The binder, an antibody Fv, covers a surface of the Clostridium perfringens resolvase made up of one face of a helix, the loop and strand that follow it, and a stretch near the N-terminus. VH lies mainly against the helix, while VL takes most of the loop and the N-terminal stretch.

Target sequence: MKNSTNLINKNPERYAAIYARVSSPKENNSINAQIALGNEKALEKNLLVYNSYTDRISGLSTSPEERSGFKKLLLDAKAGCFKTLIIYRLDRLVRNYEDWKQTERLLDSLGIKLLFSDSSQQLPIDSPQSEFLNNITVMLAELEP

Starting design: VH: QVQLQESGPGLVKPSETLSLTCTVSGFSVKDDYLHWVRQAPGKGLEWLGVIYTKGTTIYNTPFTSRLTISVDTSKNQFSLKLSSVTAADTAVYYCARSPPPPIDHWGQGTLVTVSS VL: EIVLTQSPDFQSVTPKEKVTITCRASQSISNVLHWYQQKPDQSPKLLIKHASELLSGIPSRFSGSGSGTDFTLTINSLEAEDAATYYCQQVDSHISTFGQGTKLEIK

Modelled complex:
């Protein structure tokens, strides 16, 4: 790949990146559906799509920054190519609350706003701290005993 | 193998409606952005519009009153209608797709002549 | 509306020469600018996306650069098969536009 990575987007606030992930290589239809929903969310928010990034690996075995698709997304984010990340649901990005804390810090340091293409999901940013953890856990589909 | 193929009448009378259909294979019309682009003889490419995955359309400014792009998911097709045509609408018409942002696949193009 | 103006409109070139084609935008845009090649009687073909990302299968003699208002497509050692018309396209707005095209012919 040629090194021309100093390309600075002059209007990164107008752009979104779409990230899609499946745990099996034969789930290609799910990738296409996540991207299509991401495209729709970008249009709804009056955002242009910079690029789509995909991974076909188990979320249980790799952290987000170790995935090749998400690594490229992070490189483009650091270069200032976009300021919004669209994912279907939180479990497409992270496995658990610890991954979320690490990923949230990373996205915040880059000034990246997270949106969900599943309209039923939203980060509980106005919730009290005790409810915030429970809400994140439900979003990741982790069950309390 | 992604393929797109335009079809429709090659001759249209002035003031009537130009109507074309794009039949696709190798992908579903509901998954990608679908474009129409035209090229007048000896001239450059002119972007006409796009239809998004949920059916929202964006048309190039000169065509907003005359252009309709629609999709038929059951036939895996999308279409173009351009009303009130004149000789200036004579062109090769291309259908195309993008997994945004770039257009990565184009149909072969079909010439439409507007003549009495 | 974002207008893209290419230069030159036409160039007669000798094989093995370096050729530079420019695309100038009427206002500052991002690097979401794409280059297409159209050979006679064929559909356009995507060469470069995001100003500088060469697509797989495209010869390395092609390269792209630029941001803001000034973009370039370079062919470092022209081959006879590169005789074609080249177009830039912007997608920095919901309404996309193409440049007017640059035609390269072999001397």
């Amino acid at each position: 790949m040629k090194n021309s990575t100093n390309l600075i987007n002059k209007n990164p606030e107008r752009y979104a990146a779409i990230y899609a992930r499946v745990s099996s290589p034969k789930e290609n239809n799910s990738i296409n559906a996540q991207i299509a929903l991401g495209n729709e969310k970008a249009l709804e928010k009056n955002l242009l799509v910079y690029n789509s990034y995909t991974d076909r690996i188990s979320g249980l075995s790799t952290s987000p920054e170790e995935r090749s698709g998400f690594k490229k997304l992070l490189l483009d984010a650091k270069a200032g190519c976009f300021k919004t990340l669209i994912i279907y649901r939180l479990d497409r990005l992270v496995r658990n609350y610890e991954d979320w804390k690490q990923t949230e810090r990373l996205l915040d340091s880059l000034g990246i706003k997270l949106l969900f293409s599943d309209s039923s999901q939203q980060l509980p940013i106005d919730s009290p701290q005790s409810e915030f953890l429970n809400n994140i856990t439900v979003m990741l589909a982790e069950l309390e005993p | 193998q992604v393929q797109l193929q335009e079809s429709g009448p090659g001759l249209v009378k002035p003031s009537e409606t130009l109507s074309l259909t794009c039949t696709v294979s190798g992908f579903s019309v509901k998954d990608d952005y679908l474009h129409w682009v035209r090229q007048a003889p000896g001239k450059g490419l002119e972007w006409l519009g796009v239809i998004y995955t949920k059916g929202t359309t964006i048309y190039n400014t000169p065509f907003t009153s005359r252009l309709t792009i629609s999709v038929d998911t059951s036939k895996n097709q999308f279409s173009l209608k351009l009303s009130s045509v004149t000789a200036a609408d004579t062109a090769v018409y291309y259908c195309a797709r993008s997994p945004p942002p770039p257009i990565d696949h184009w149909g072969q193009g079909t010439l439409v002549t507007v003549s009495s | 509306e974002i207008v893209l103006t290419q230069s030159p409109d036409f160039q007669s070139v000798t094989p093995k020469e370096k050729v530079t084609i420019t695309c100038r935008a009427s206002q500052s845009i991002s690097n979401v600018l794409h280059w297409y090649q159209q050979k006679p009687d064929q559909s356009p073909k995507l060469l470069i996306k995001h100003a500088s990302e060469l697509l797989s299968g495209i010869p390395s003699r092609f390269s792209g650069s630029g941001s803001g208002t000034d973009f370039t497509l370079t062919i470092n050692s022209l081959e006879a098969e590169d005789a074609a018309t080249y177009y830039c396209q912007q997608v920095d707005s919901h309404i996309s536009t193409f440049g007017q095209g640059t035609k390269l012919e072999i001397k």

All structures and effects on binding are a model's predictions, and none has been measured. Numbering runs sequentially along each chain rather than by an antibody scheme. Binder residues carry VH or VL, and all others belong to the target. Each variant is built on and compared with the template, the best design so far, which is initially the starting design.

## VH T56 and P100

In silico, the affinity of VH T56→E + VH P100→L falls far below the template's. In the template, VH T56 rests against L43 and VH P100 against V49, but the variant cannot be placed reliably. A charge beside a leucine may be costly, as may the loss of proline's rigidity in CDR-H3, and the two effects cannot be separated here.

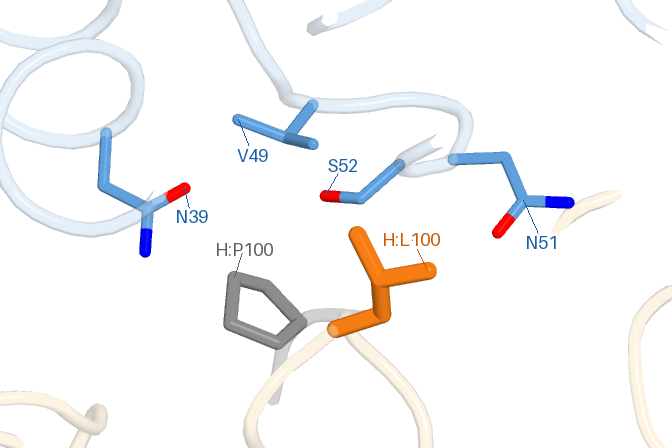
VH P100→L is laid onto the template's pose near N39, V49, N51 and S52, with the old side chain gray, the new one orange and target residues blue. The close-ups each come from a single predicted structure, whose polar contacts are dashed; the text goes by what most predictions agree on, which may be fewer bonds.

## VH T53

The VH T53→I form is predicted to grip the target less tightly. The threonine, in CDR-H2, lies against E40 and hydrogen-bonds to it. The new pose is uncertain, but isoleucine has no hydroxyl to offer a carboxylate, which plausibly explains the loss.

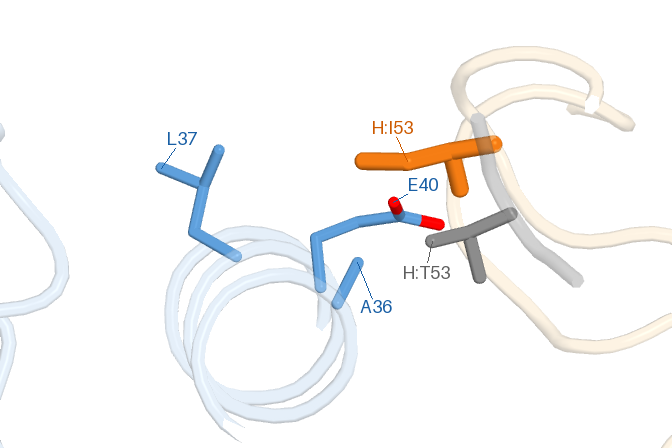
VH T53→I is shown with target A36, L37 and E40.

## VH Y52

For VH Y52→T, the computed verdict is strongly destabilizing for binding. This CDR-H2 tyrosine leans on L43, and the model finds no dependable arrangement without it. Threonine is probably too short to cover the leucine as the ring does.

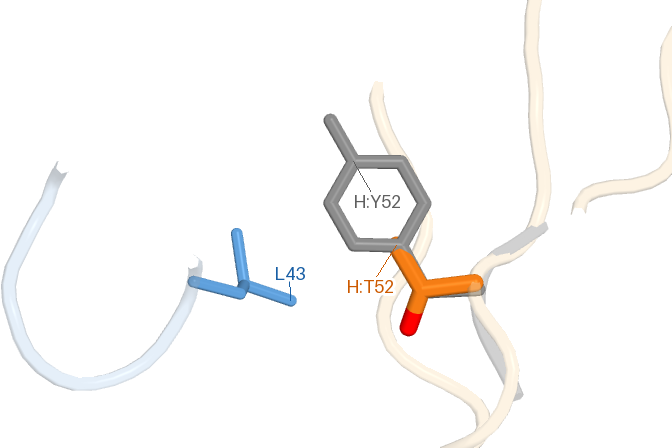
VH Y52→T is superimposed on the template's pose beside target L43.

## VL N31 and S52

The pair VL N31→A + VL S52→T is expected to underperform the template. VL N31 only grazes Y50, and VL S52 has no lasting contact with the target. With so little to lose and no trustworthy pose for the variant, the contacts do not explain the decline.

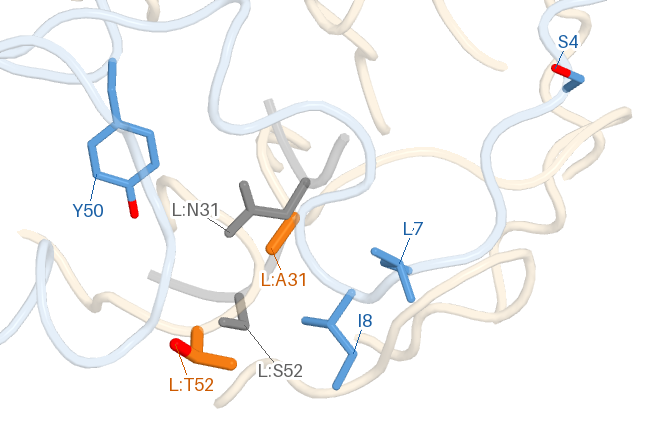
VL N31→A + VL S52→T is shown with target S4, L7, I8 and Y50.

## VL D92

With VL D92→W, modelled affinity drops sharply relative to the template. This CDR-L3 aspartate makes a salt bridge and a backbone hydrogen bond with R14, and also hydrogen-bonds to Y15. Where the tryptophan would sit is unclear, but it removes the charge and likely crowds a polar site.

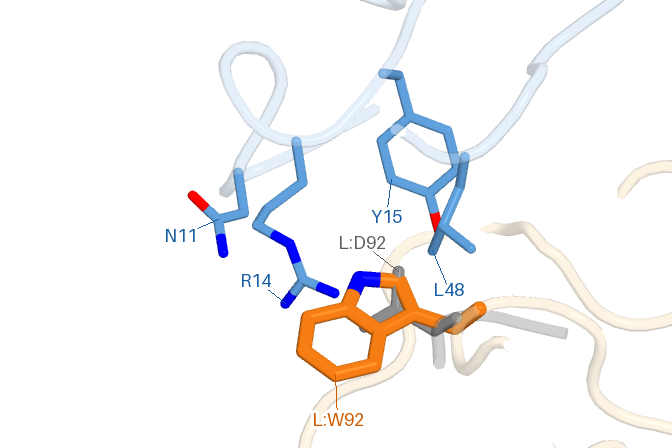
VL D92→W appears with target N11, R14, Y15 and L48.

## VL V32

The VL V32→F form is computed to hold the target more loosely. The valine, in CDR-L1, nestles against both Y15 and Y50. No reliable structure emerges for the variant, though a phenyl ring may simply be too large for the space by these tyrosines.

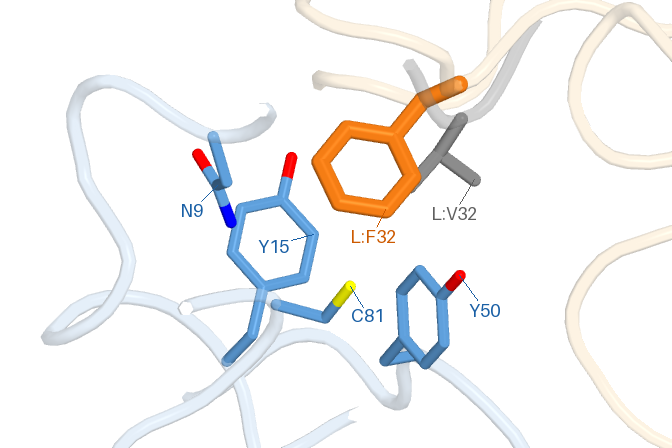
VL V32→F is shown with target N9, Y15, Y50 and C81.

## VL N31

VL N31→Y is predicted to destabilize binding severely. The asparagine's light touch on Y50 seems too little to account for this, and the variant's placement is unresolved. One possibility is that CDR-L1 lies too close to the target to admit an aromatic ring here.

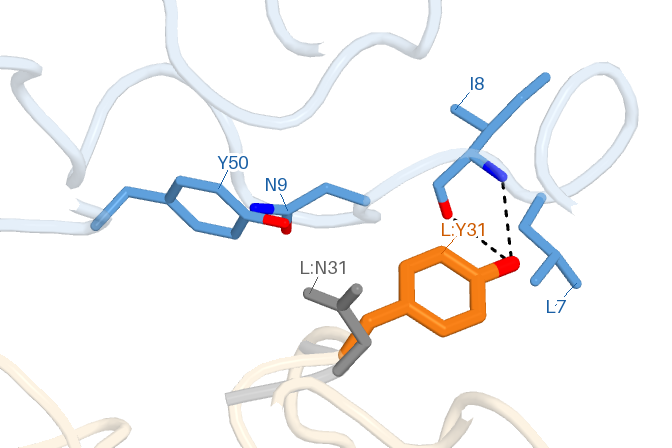
VL N31→Y appears with target L7, I8, N9 and Y50.

## VL D92 again

VL D92→N falls short of the template in predicted binding. Asparagine keeps roughly the aspartate's shape but cannot form its salt bridge with R14. The pose is again uncertain, yet a loss milder than tryptophan's suggests that both charge and size matter.

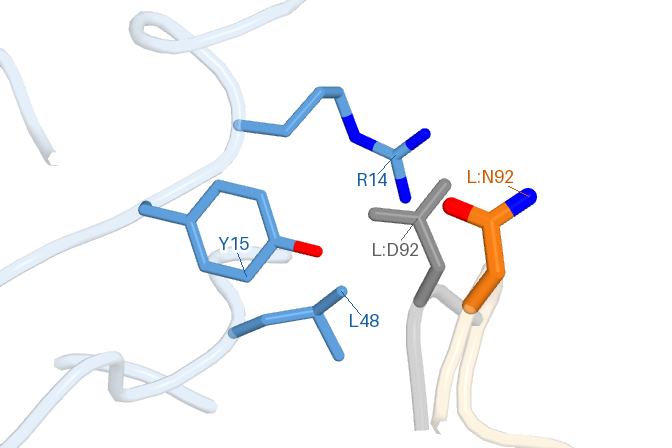
VL D92→N is shown with target R14, Y15 and L48.

## VL H50

In silico, VL H50→V lowers affinity relative to the template. The CDR-L2 histidine sits against target Y50 and hydrogen-bonds to its backbone. A valine side chain cannot make that bond, a likely cause of the decline, although the model settles on no clear geometry.

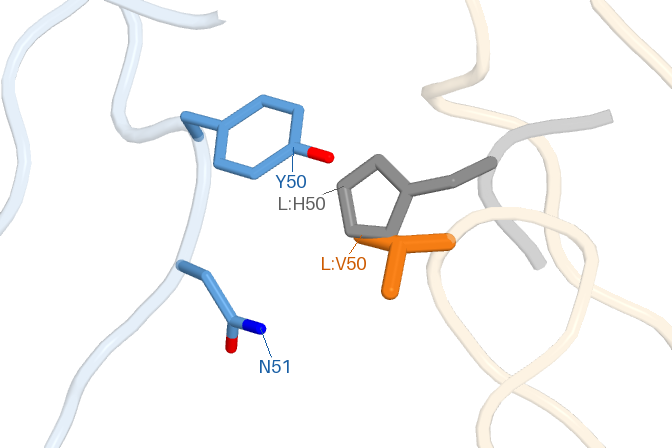
VL H50→V is drawn beside target Y50 and N51.

## VL S30

The VL S30→G form is predicted to grip more tightly, and it becomes the template. The CDR-L1 serine contacts N9 and Y15, with a hydrogen bond to the latter, whereas glycine merely brushes I8 and N9. Elsewhere, VH P100 gains a backbone hydrogen bond to target S52, VH P101 leaves Y50, and VL H94 loses its hydrogen bond to N46. These contacts do not readily explain a gain; glycine's flexibility may let the Fv settle more comfortably.

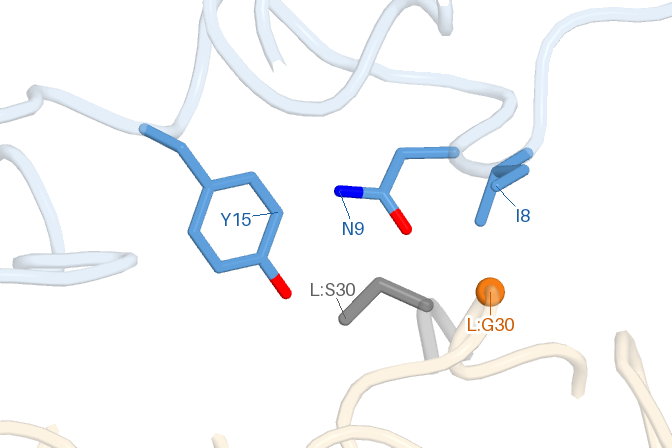
VL S30→G is shown with target I8, N9 and Y15.

## VL V91

VL V91→T is computed to stabilize binding and is carried forward. The CDR-L3 valine makes no persistent contact, while threonine just reaches Y15 and L48. VH P101 returns to Y50, VH P100 gives up its bond to target S52, and VL V32 slips off Y15. Since the two side chains are similar in size, the benefit may come from the added hydroxyl or a subtle repositioning.

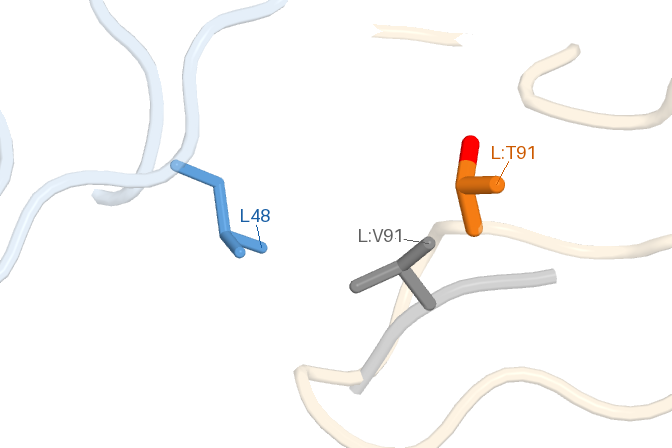
VL V91→T is drawn beside target L48.

## VH Y33 and T53

VH Y33→L + VH T53→S outperforms the template in the model, and both mutations are kept. In CDR-H1, leucine lies against N39 as tyrosine does. VH T53 by now only skims A36, N39 and E40, whereas serine hydrogen-bonds to E40, with a backbone bond as well. VL V32 also regains Y15. A small hydroxyl side chain suiting E40 would fit the earlier isoleucine result, but neither mutation can take the credit alone.

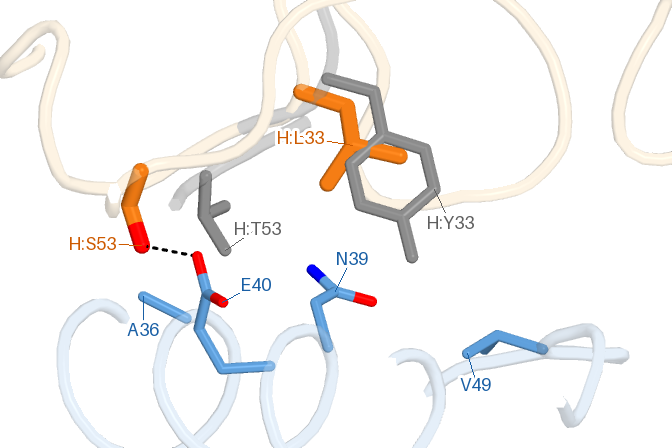
VH Y33→L + VH T53→S appears with target A36, N39, E40 and V49.

## VH K54

The modelled affinity of VH K54→R is on par with the template's, and the lysine stays. Both side chains lie along E40, and the backbone hydrogen bond to it persists. Either long, basic residue seems to suit this acidic spot.

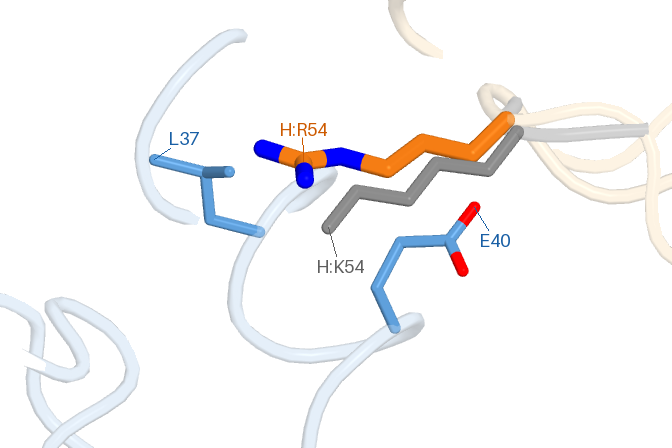
VH K54→R is shown with target L37 and E40.

## VH T56 and VL D92

The VH T56→S + VL D92→N form is expected to grip less tightly and is set aside. Serine, lacking threonine's methyl group, keeps only a faint contact with L43. Asparagine retains the hydrogen bonds to R14 and Y15 but loses the salt bridge. VL D92→N is also unfavorable alone in the starting design, so the missing charge probably contributes; the serine's share is unknown.

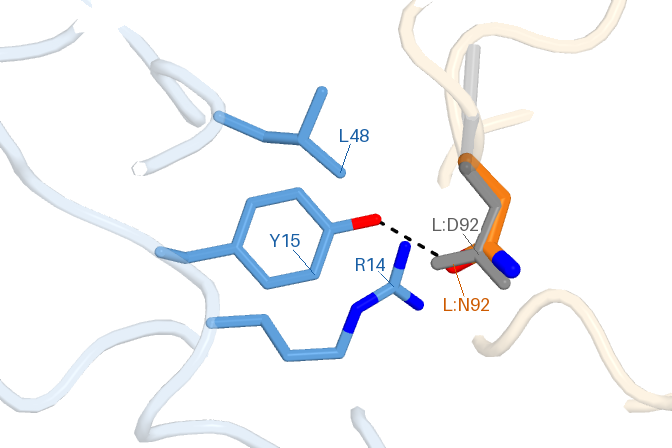
VL D92→N is drawn with target R14, Y15 and L48.

## VH D32

For VH D32→F, the predicted effect on binding is stabilizing, and the variant becomes the template. The CDR-H1 aspartate has no steady partner on the target, while phenylalanine packs against target N32. The ring presumably buries more of the helix, extending the interface.

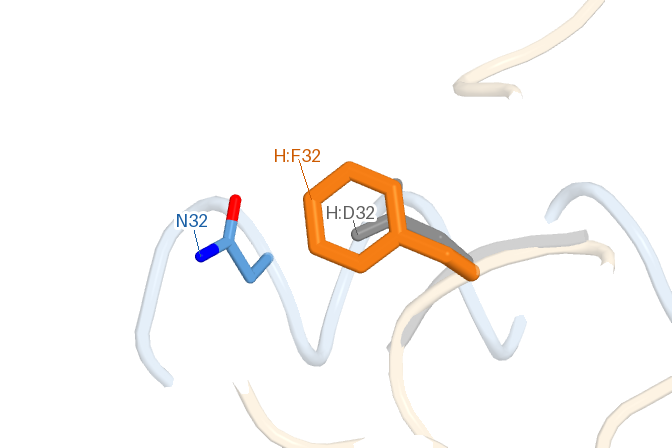
VH D32→F is shown beside target N32.

## VL G30 and K49

VL G30→V + VL K49→L roughly matches the template in computed binding and is not kept. Valine presses on N9 where glycine only brushes I8 and N9, but VL N31 loses the packing it has by now acquired against Y50. At framework position VL 49, either residue scarcely reaches N51. The gain and loss may cancel.

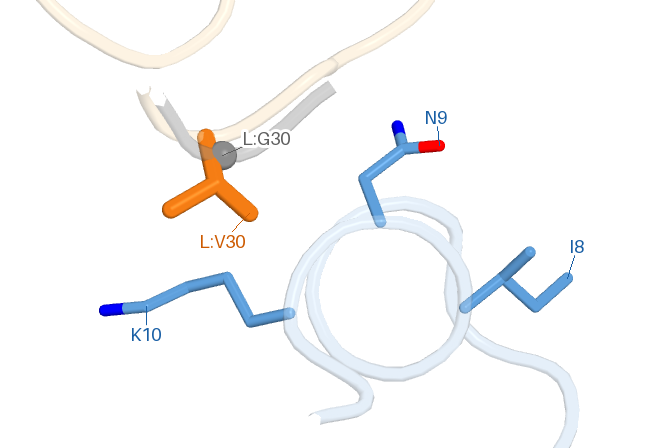
VL G30→V is shown with target I8, N9 and K10.

## What the target wants

The best design overall carries VH D32→F + VH Y33→L + VH T53→S + VL S30→G + VL V91→T. It is predicted to bind far better than the starting design, and its interface is modelled with confidence.

Final design: VH: QVQLQESGPGLVKPSETLSLTCTVSGFSVKDFLLHWVRQAPGKGLEWLGVIYSKGTTIYNTPFTSRLTISVDTSKNQFSLKLSSVTAADTAVYYCARSPPPPIDHWGQGTLVTVSS VL: EIVLTQSPDFQSVTPKEKVTITCRASQSIGNVLHWYQQKPDQSPKLLIKHASELLSGIPSRFSGSGSGTDFTLTINSLEAEDAATYYCQQTDSHISTFGQGTKLEIK

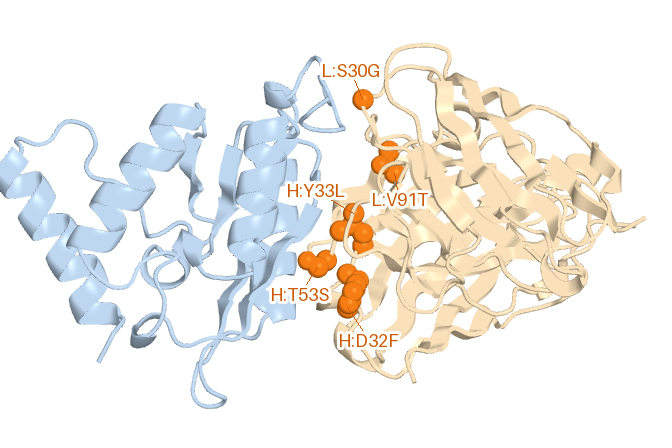
The whole final complex is shown with the target pale blue, the binder pale orange and the side chains that differ from the start as orange spheres.

Along the helix, the predictions favor aromatic rings at VH 32, against N32, and at VH 52, over N39 and L43, with VH T56 also covering L43. E40 appears best served by a small hydroxyl side chain at VH 53 and either lysine or arginine at VH 54. Leucine at VH 33 maintains the N39 contact, though it and VH S53 are supported only as a pair. VH P100 and VH P101 continue the packing onto V49 and Y50.

On the VL side, the predictions favor aspartate at VL 92 for R14 and Y15, histidine at VL 50 for the backbone of Y50, and compact residues in CDR-L1: VL G30, VL N31 and VL V32. Valine at VL 30 is tolerated, at least alongside VL K49→L, and threonine is preferred to valine at VL 91. VL E53 pairs with K72 and VL H94 rests on L48, although no variant tests either.

The predictions argue against aromatic bulk at VL 31, VL 32 or VL 92, against neutralizing the partner of R14, against shrinking VH Y52, and against putting aliphatic side chains where VH 53 and VL 50 make hydrogen bonds.